The target was arsenite methyltransferase from Desulfovibrio.

Target sequence: MRDINNIVDPPEDLHICFGGGDFRKIGSKMVTFCKEKLDLTPNESVLDIGCGIGRLAFPLLEYLSENGRYEGFDTFPVGVKWCSENITPEFPNFKFQLVDIFNTTYNPYAQTKASEFIFPYEDNTFDLVMLNSVFTHMMPDDIINYLSEIDRVLKDTGRVFVTYFLINKESSELMKSGKSVHDFQKFGIFYTSDPKEPMDAVGYDEHFMFNLFEKYNLKIKEVLYGTWCGHNAGNHQDIVLLTR

Starting minibinder sequence: DEKEKILKLVAGRIVLRFLKNKIYEAKKNGNKEKKKAFKKLYKDMKKAVDKGDFSIENIKKELKEFLKKNGEDYEKFEKEMDRVIKFAKRVLKQ

Predicted structure:
């Protein structure tokens, strides 16, 4: 384990740009799920899709060894530049890439569609792929391409940590009762509360997503339903833990 | 240039998320007049942000005046926004 005591935290006020909550607490909790439920070990290779200002990178600095590997990419230039200049020099096994992927909310001027983006990594590279609050901002064709690329870069023994707003009978009923943070409306297999800005928050039919995982050689190990729709306990977004 | 474009995107994102939260609060409180007022401001600012046709100073001025007219606190928000923009400026200078 490397000593991270000398790395200056990014300002917590940046959470305004990335959804909110306690930066350190949220990241540490999600990495704990990967350790406890997906058997993440210190020497493994991790891909952090949508790495932001390093919310997941920081707790991984404490856990991954010098023989481990972290790769993150994001569309946020400030976050990627900060991480590359403040983390990678002392932790060279932690690398960050800026990507120019279109999103009406986060990157509206970008030239590359998420539905056409090729991850800049070789086949069968990662033991763990993490997507925290990424698919909740993406349209169906974008998710399909990302799942195809995850399938390509993920090792045969690899695992995936991914978050969603999953629409099923229970979450639909809770939304109708007025307890939900989001008032999702149905648009086929995806849902949004604002059809003029759908990428702000996107929900997905649970059955559709579960069948799609199988198509890309991913099995559901566990689903941890979140509080977004009105459940009393859990994380905010739904967590889906996947294996090969 | 490129740095200014990035700073404008950061500022715009912060303002639009703040306004969405205010629309939600007004809806929960049953305040139809505030909800309508915030929705109108959101739409106008969204257009400007999407086109890149704004200055950070003007968007702050408009938000400040609007919040004062509607009895909402601007100063806490400005402090948080200014810290994020200052941080972004520092990172991009390197």
């Amino acid at each position: 384990m490397r000593d991270i005591n000398n790395i200056v935290d990014p300002p917590e006020d940046l959470h305004i740009c990335f959804g909110g909550g306690d930066f350190r607490k949220i990241g540490s909790k999600m990495v704990t799920f990967c350790k406890e439920k997906l058997d993440l070990t210190p020497n493994e290779s991790v891909l952090d899709i949508g790495c932001g200002i390093g919310r997941l990178a920081f707790p991984l600095l404490e856990y991954l060894s010098e023989n481990g590997r972290y790769e993150g990419f994001d569309t946020f230039p400030v976050g990627v530049k900060w991480c590359s200049e403040n983390i990678t020099p002392e932790f060279p096994n932690f690398k960050f890439q800026l990507v120019d992927i279109f999103n009406t909310t986060y990157n509206p001027y970008a030239q590359t569609k998420a539905s056409e983006f090729i991850f800049p990594y070789e086949d069968n590279t990662f033991d763990l792929v993490m997507l925290n609050s990424v698919f909740t901002h993406m349209m169906p064709d974008d998710i399909i391409n990302y799942l195809s690329e995850i399938d390509r870069v993920l090792k045969d023994t690899g695992r995936v940590f991914v978050t969603y707003f999953l629409i099923n009978k229970e979450s639909s009923e809770l939304m109708k009762s007025g307890k939900s943070v989001h008032d999702f409306q149905k648009f086929g297999i995806f849902y949004t509360s604002d059809p003029k800005e759908p990428m702000d928050a996107v929900g997905y039919d649970e059955h559709f997503m579960f069948n799609l995982f199988e198509k890309y050689n991913l099995k559901i190990k566990e689903v941890l339903y979140g509080t977004w729709c009105g459940h009393n306990a859990g994380n905010h977004q739904d967590i889906v833990l996947l294996t090969r | 240039d490129e740095k200014e474009k990035i700073l404008k995107l950061v500022a715009g994102r912060i303002v639009l998320r703040f306004l969405k939260n205010k629309i939600y609060e007004a809806k929960k409180n049953g305040n139809k007049e505030k909800k309508k007022a915030f929705k109108k401001l959101y739409k106008d600012m969204k257009k400007a942000v999407d086109k890149g046709d704004f200055s950070i100073e003007n968007i702050k001025k408009e938000l400040k005046e609007f919040l004062k007219k509607n009895g909402e606190d601007y100063e806490k928000f400005e402090k948080e926004m200014d810290r994020v923009i200052k941080f972004a400026k520092r990172v991009l200078k390197q």

All structures and binding effects described here were predicted by computation, and none was measured.

The first variant carried p.Ile14Met in helix 1 of the binder, and predicted binding was unchanged. Methionine lay against target Ile16 and Cys17 just as isoleucine had, suggesting that this patch accepted either a branched or a flexible hydrophobic side chain. The starting design remained the current lead.

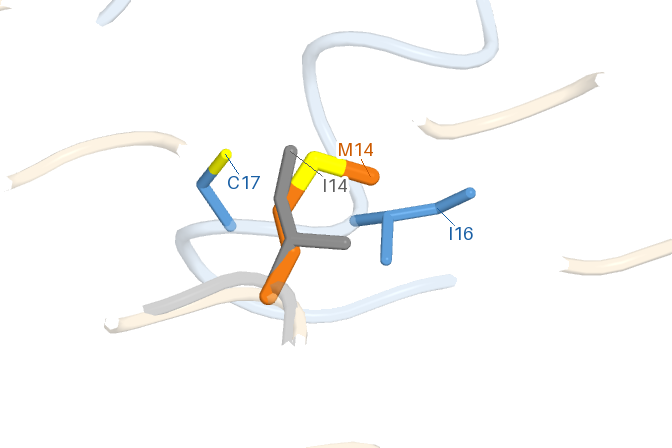
The p.Ile14Met site, with the old side chain in gray, the new one in orange and target Ile16 and Cys17 in blue. Throughout, dashed lines are the polar contacts of just the one model drawn; only those that persist from model to model count as bonds in the text.

Combining p.Lys5Gln in helix 1 with p.Glu80Lys and p.Phe87Met in helix 4 was predicted to be neutral. Gln5 only grazed target Tyr109, and position 80 rested on target Ile16 with either charge. Met87 kept target Pro11 and Leu14 while exchanging Trp82 for Asp13, so a nonpolar chain may have substituted adequately for the ring. None of the three was retained.

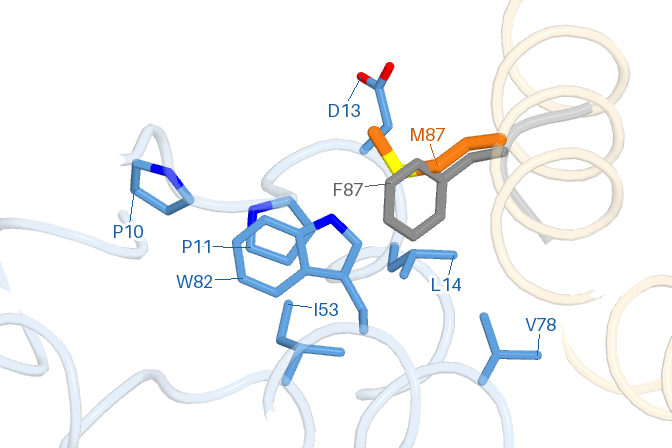
The p.Phe87Met site among target Pro11, Asp13, Leu14 and Trp82.

The helix 1 mutation p.Lys27Arg came out level with the current lead in the prediction and was set aside. Lysine had formed a salt bridge with target Asp183, whereas arginine hydrogen-bonded to the target backbone at Ser180 and Val181. One polar interaction had apparently been traded for another of similar value.

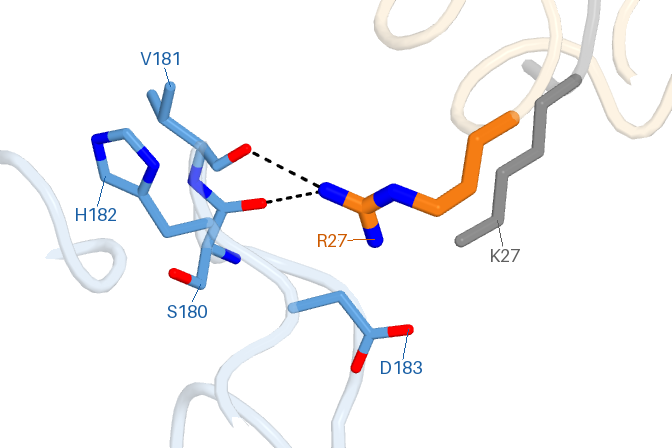
The p.Lys27Arg site beside target Ser180, Val181 and Asp183.

With p.Ile6Trp, also in helix 1, predicted binding stayed about the same. The indole preserved isoleucine's contact with target Pro77 and extended to Leu98. There seemed to be room for a large ring but little reward for filling it, and Ile6 was kept.

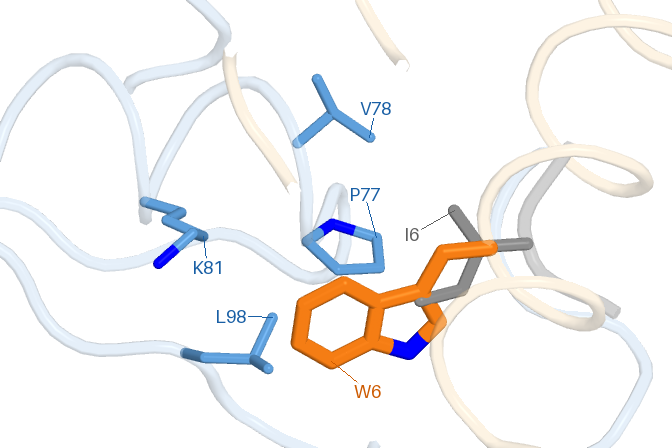
The p.Ile6Trp site with target Pro77, Val78, Lys81 and Leu98.

A variant bearing p.Lys5Phe, p.Tyr42Lys and p.Leu92Trp, in helices 1, 2 and 4 respectively, was computed to be neutral. Phe5 settled against target Tyr109, and Lys42 replaced a marginal tyrosine contact with a salt bridge to target Asp200. Trp92 spread beyond target Val78 to Pro77 and Lys81, while binder Leu9 lost target Pro108 and gained Pro77. The added contacts brought no net predicted advantage, and the variant was dropped.

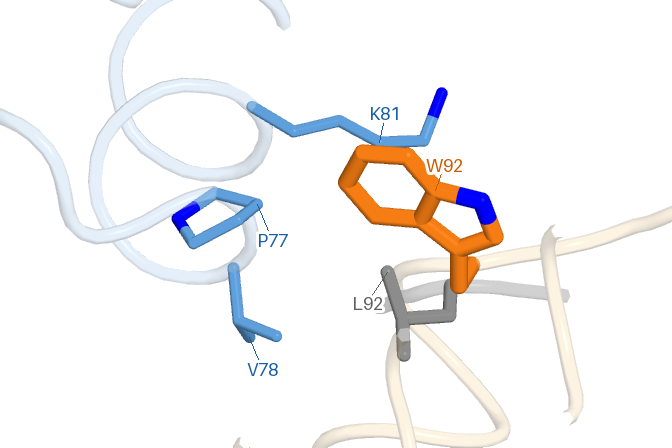
The p.Leu92Trp site with target Pro77, Val78 and Lys81.

In helix 2, p.Asp50Arg was predicted to boost binding. Aspartate had only brushed target Tyr109, but arginine formed a salt bridge with target Glu197, which gave up its bridge to binder Lys46. Replacing a negative charge with a long, positive side chain plausibly suited this acidic part of the target. The variant became the current lead, and Arg50 was carried forward.

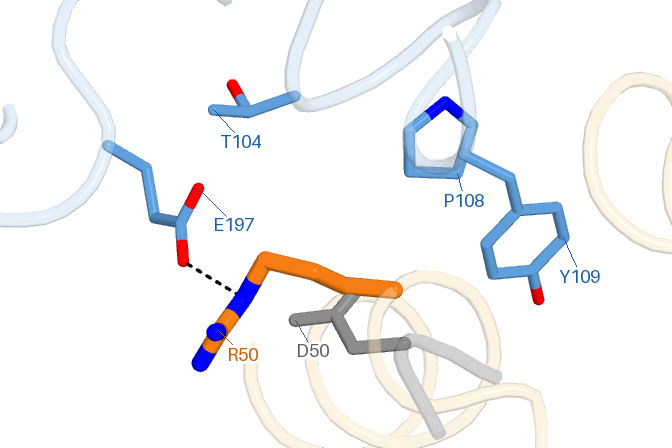
The p.Asp50Arg site with target Thr104, Pro108, Tyr109 and Glu197.

Predicted binding was unchanged by p.Arg17Gln in helix 1. Glutamine stayed against target Gly19 but lacked arginine's hydrogen bond to target Tyr106, implying that neither that bond nor the positive charge was essential. The current lead was left as it was.

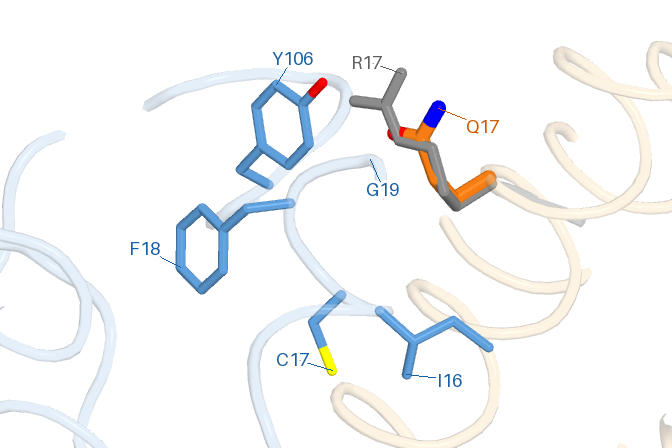
The p.Arg17Gln site near target Gly19 and Tyr106.

The helix 4 mutation p.Ala88Leu was predicted to be strongly deleterious and was rejected. Leucine still touched target Val78, yet contacts disappeared elsewhere: binder Arg13 left target Cys17, and binder Arg17 and Val49 lost their respective hydrogen bonds to target Tyr106 and Tyr109. Alanine probably occupied a tight space, where a larger side chain disturbed the seating of the other helices.

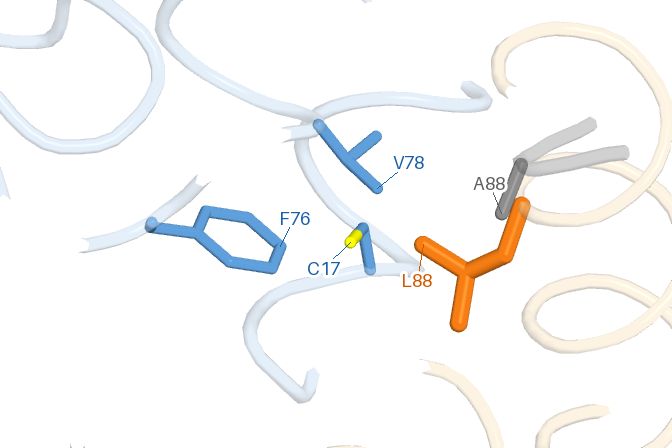
The p.Ala88Leu site with target Cys17, Phe76 and Val78.

Together, p.Lys20His in helix 1 and p.Val91Tyr and p.Leu92Tyr in helix 4 came out far behind in the prediction. His20 lost lysine's salt bridge to target Asp200. Tyr91 kept target Lys81 and Trp82 but exchanged Val78 for Glu85, and Tyr92 added a hydrogen bond to the backbone of target Pro77. Binder Val84, Ala88 and Gly52 also lost contacts. Crowding by the two rings or the missing salt bridge could have been responsible, but the causes were not separated, and all three mutations were discarded.

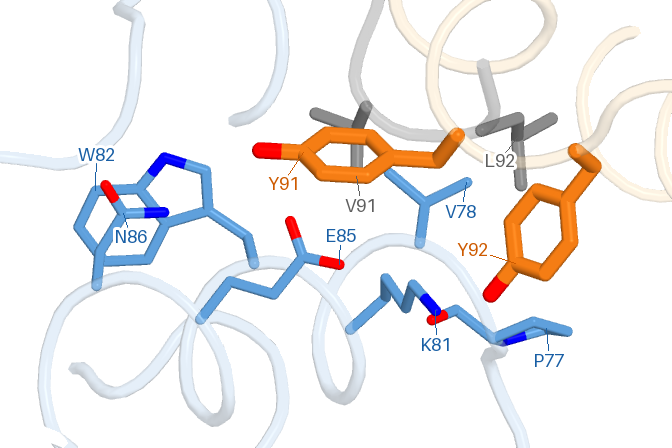
The p.Val91Tyr and p.Leu92Tyr sites with target Pro77, Val78, Lys81, Trp82 and Glu85.

Near the end of helix 4, p.Leu92Met was predicted to be neutral. Methionine maintained leucine's contact with target Val78 and also reached Lys81. Either hydrophobic chain appeared sufficient to cover the valine, and Leu92 stayed.

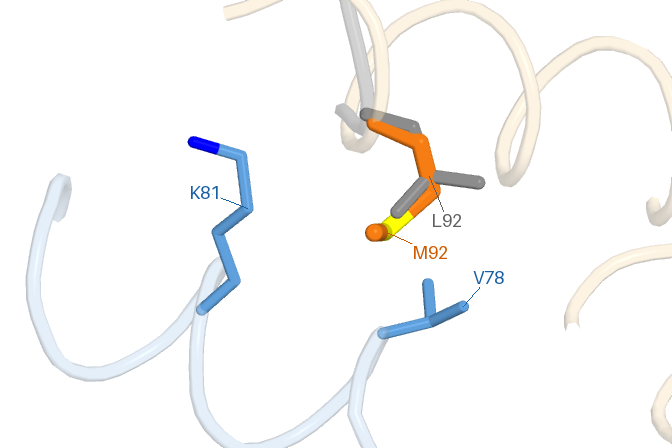
The p.Leu92Met site beside target Val78 and Lys81.

Predicted binding was reduced by p.Phe87Asn in the same helix. Phenylalanine had nestled among target Pro11, Asp13, Leu14 and Trp82, whereas asparagine offered only a hydrogen bond to Asp13. Binder Ile14, Arg17 and Val91 each lost a contact as well. A small polar amide was presumably a poor match for this largely nonpolar surface, and it was not adopted.

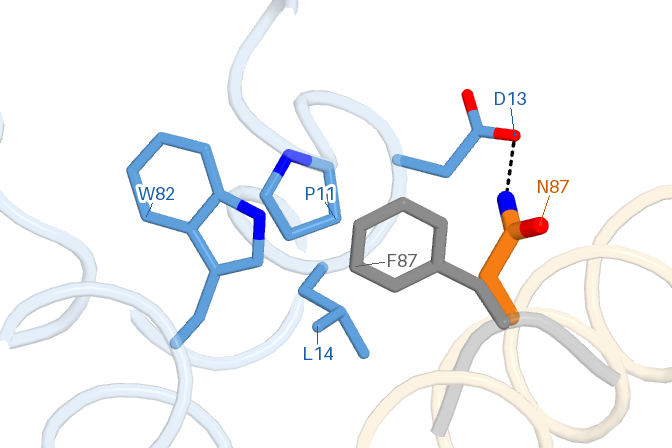
The p.Phe87Asn site with target Pro11, Asp13, Leu14 and Trp82.

The helix 2 mutation p.Lys46His made no appreciable difference to predicted binding. Histidine remained against target Glu197 and Asp200, replacing the salt bridge to Asp200 with packing and a hydrogen bond at target Thr105. These changes may have offset one another, and the current lead kept Lys46.

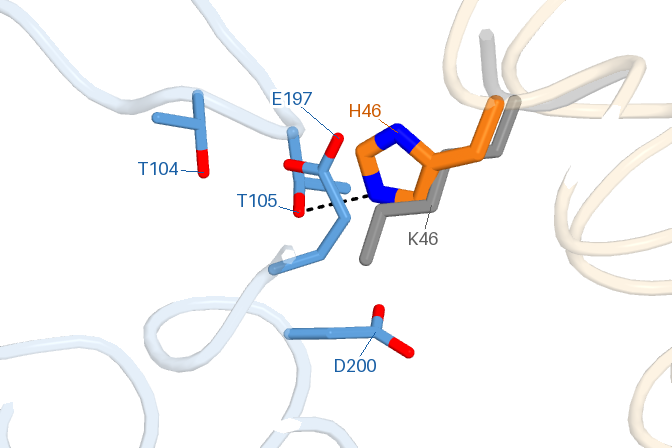
The p.Lys46His site with target Thr104, Thr105, Glu197 and Asp200.

A variant joining p.Lys46Phe and p.Arg50Gln in helix 2 to p.Val84Ala in helix 4 was computed to be neutral and was not pursued. Phe46 lay against target Thr104 and Glu197, but the salt bridges from binder positions 46 and 50 were both gone. Ala84 only skimmed target Leu14 and Ile16, where valine had packed. New contacts from binder Arg13 and Arg17 to target Phe18 may have compensated. Alternatively, the earlier gain at position 50 may have owed much to removing aspartate, a benefit that uncharged glutamine would have shared.

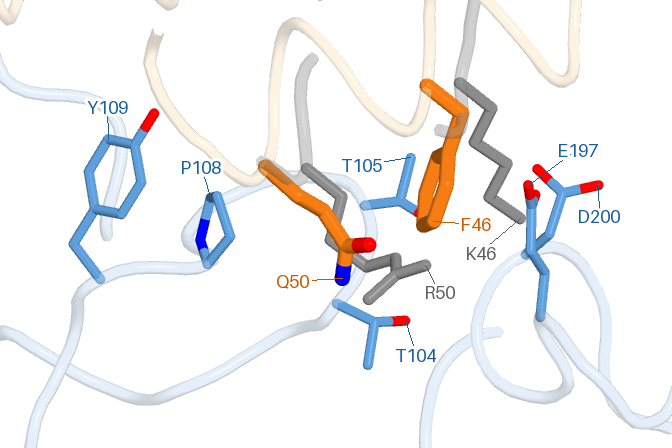
The p.Lys46Phe and p.Arg50Gln sites with target Thr104, Pro108, Tyr109, Glu197 and Asp200.

The combination of p.Arg13Leu in helix 1 with p.Arg83His and p.Leu92Phe in helix 4 was predicted to diminish binding greatly. Leu13 retained arginine's target partners Cys17, Phe76 and Tyr106. His83 made a hydrogen bond to target Asp13 in place of a salt bridge, and Phe92 added target Pro77 and Lys81 to its contact with Val78. Elsewhere, binder Leu9 parted from target Tyr109, and binder Val84 from target Ile16. These modest changes did not readily explain so large an effect or single out one mutation, and the variant was rejected.

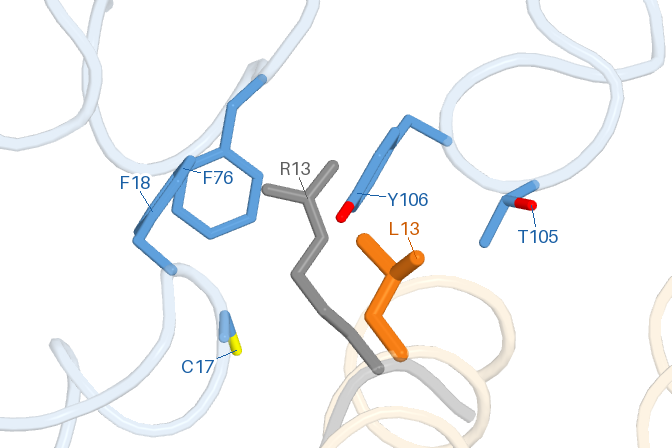
The p.Arg13Leu site among target Cys17, Phe18, Phe76 and Tyr106.

Introduced together in helices 1, 2 and 3 respectively, p.Arg17Gln, p.Tyr42Arg and p.Lys69Glu were computed to be favorable. Arg42 turned tyrosine's hydrogen bond with target Asp200 into a salt bridge, Gln17 again kept target Gly19 while losing Tyr106, and position 69 had no stable target contact before or after. Binder Arg13 and Lys27 gained packing against target Phe18 and Ser180, respectively.

The new salt bridge was a plausible contributor, since p.Arg17Gln alone had been neutral. However, Lys42 had made the same bridge in a neutral variant, so the gain could not be assigned to that interaction alone. All three mutations were carried forward with Arg50 as the current lead.

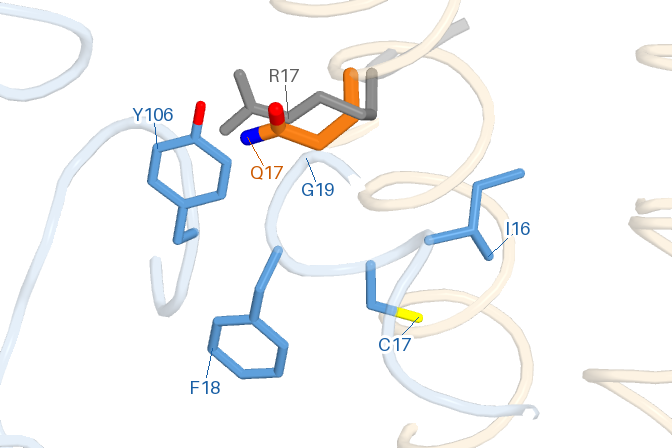
The p.Arg17Gln site with target Ile16, Cys17, Phe18, Gly19 and Tyr106.

On this background, p.Arg50Glu in helix 2 came out behind in the prediction. Arginine's packing and salt bridge with target Glu197 gave way to two carboxylates close together. The likely repulsion agreed with the earlier benefit of replacing aspartate at this position, and Arg50 was kept.

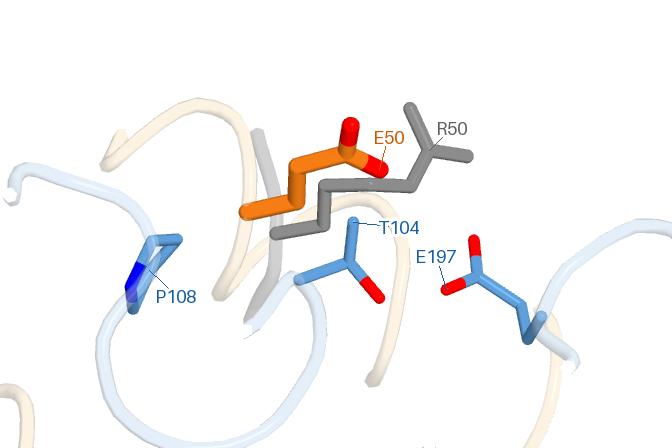
The p.Arg50Glu site near target Thr104, Pro108 and Glu197.

A variant with p.Arg50Lys in helix 2, p.Gly52Tyr in the following loop and p.Leu92Met in helix 4 was computed to be unfavorable. Lys50 preserved the salt bridge to target Glu197, and Met92 touched target Val78 and Lys81, as it had when neutral on its own. Tyr52 lost glycine's backbone hydrogen bond to target Tyr109, while binder Leu9 came away from target Pro108 and Tyr109. Because glycine permits backbone shapes that other residues resist, the loop mutation was the likeliest cause, although it was not isolated. The current lead stood.

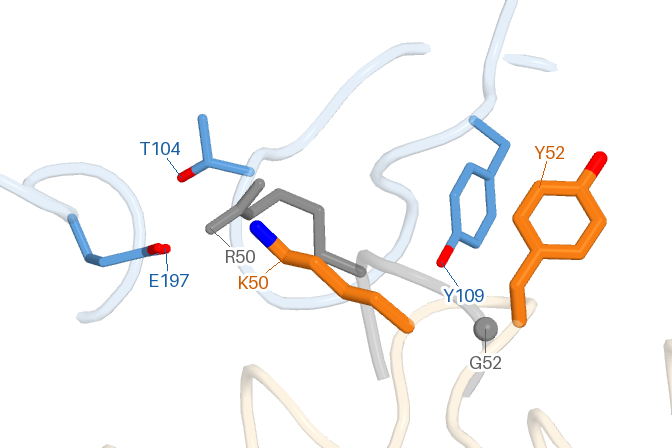
The p.Arg50Lys and p.Gly52Tyr sites, with the old binder superimposed on the new pose, near target Thr104, Tyr109 and Glu197.

In helix 4, p.Phe87Leu left predicted binding unchanged and was not retained. Of the ring's four target partners, leucine kept only Leu14, while binder Gln17 gained a hydrogen bond to target Tyr106 and binder Val84 met target Asp13. Alongside the methionine and asparagine variants, this suggested that hydrophobic character mattered more than aromaticity at position 87.

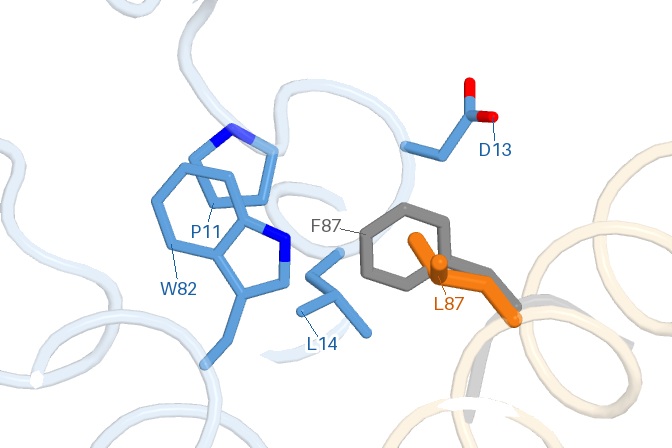
The p.Phe87Leu site with target Pro11, Asp13, Leu14 and Trp82.

The best design overall therefore carried p.Arg17Gln, p.Tyr42Arg, p.Asp50Arg and p.Lys69Glu. It came out far ahead of the starting design in the prediction, and its interface was modelled with confidence.

Final minibinder sequence: DEKEKILKLVAGRIVLQFLKNKIYEAKKNGNKEKKKAFKKLRKDMKKAVRKGDFSIENIKKELKEFLKENGEDYEKFEKEMDRVIKFAKRVLKQ

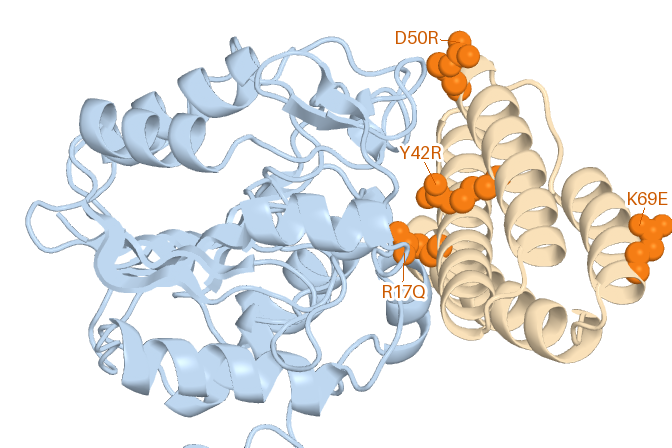
The whole final complex, with the target in pale blue, the binder in pale orange and the side chains that differ from the start as orange spheres.

Taken together, the predictions favored a binder that paired a closely fitted hydrophobic face with positive charge toward the target's acidic residues. In helix 1, Ile6, Leu9, Val10, Arg13 and Ile14 covered the target surface around Ile16, Cys17, Phe76, Pro77, Tyr106 and Tyr109. In helix 4, Val84, Phe87, Ala88, Val91 and Leu92 covered the region around target Leu14, Val78 and Trp82. The clearest preferences were for a hydrophobic side chain at binder position 87 and a small one at 88. Other nonpolar residues were tolerated at 6, 14 and 92 without predicted gain.

In helix 2, the predictions favored Arg42, Lys46 and Arg50 facing target Asp194, Glu197 and Asp200. Only Arg50 was shown to help on its own, and Lys46 was replaceable. The mutations to avoid most clearly were those placing an acid at binder position 50, a small polar residue at 87 or added bulk at 88. With less certainty, because the evidence came from combined mutations, the predictions also favored keeping Gly52 in the loop beside target Tyr109, a compact valine at binder position 91, and the binder's Arg13, Lys20 and Arg83.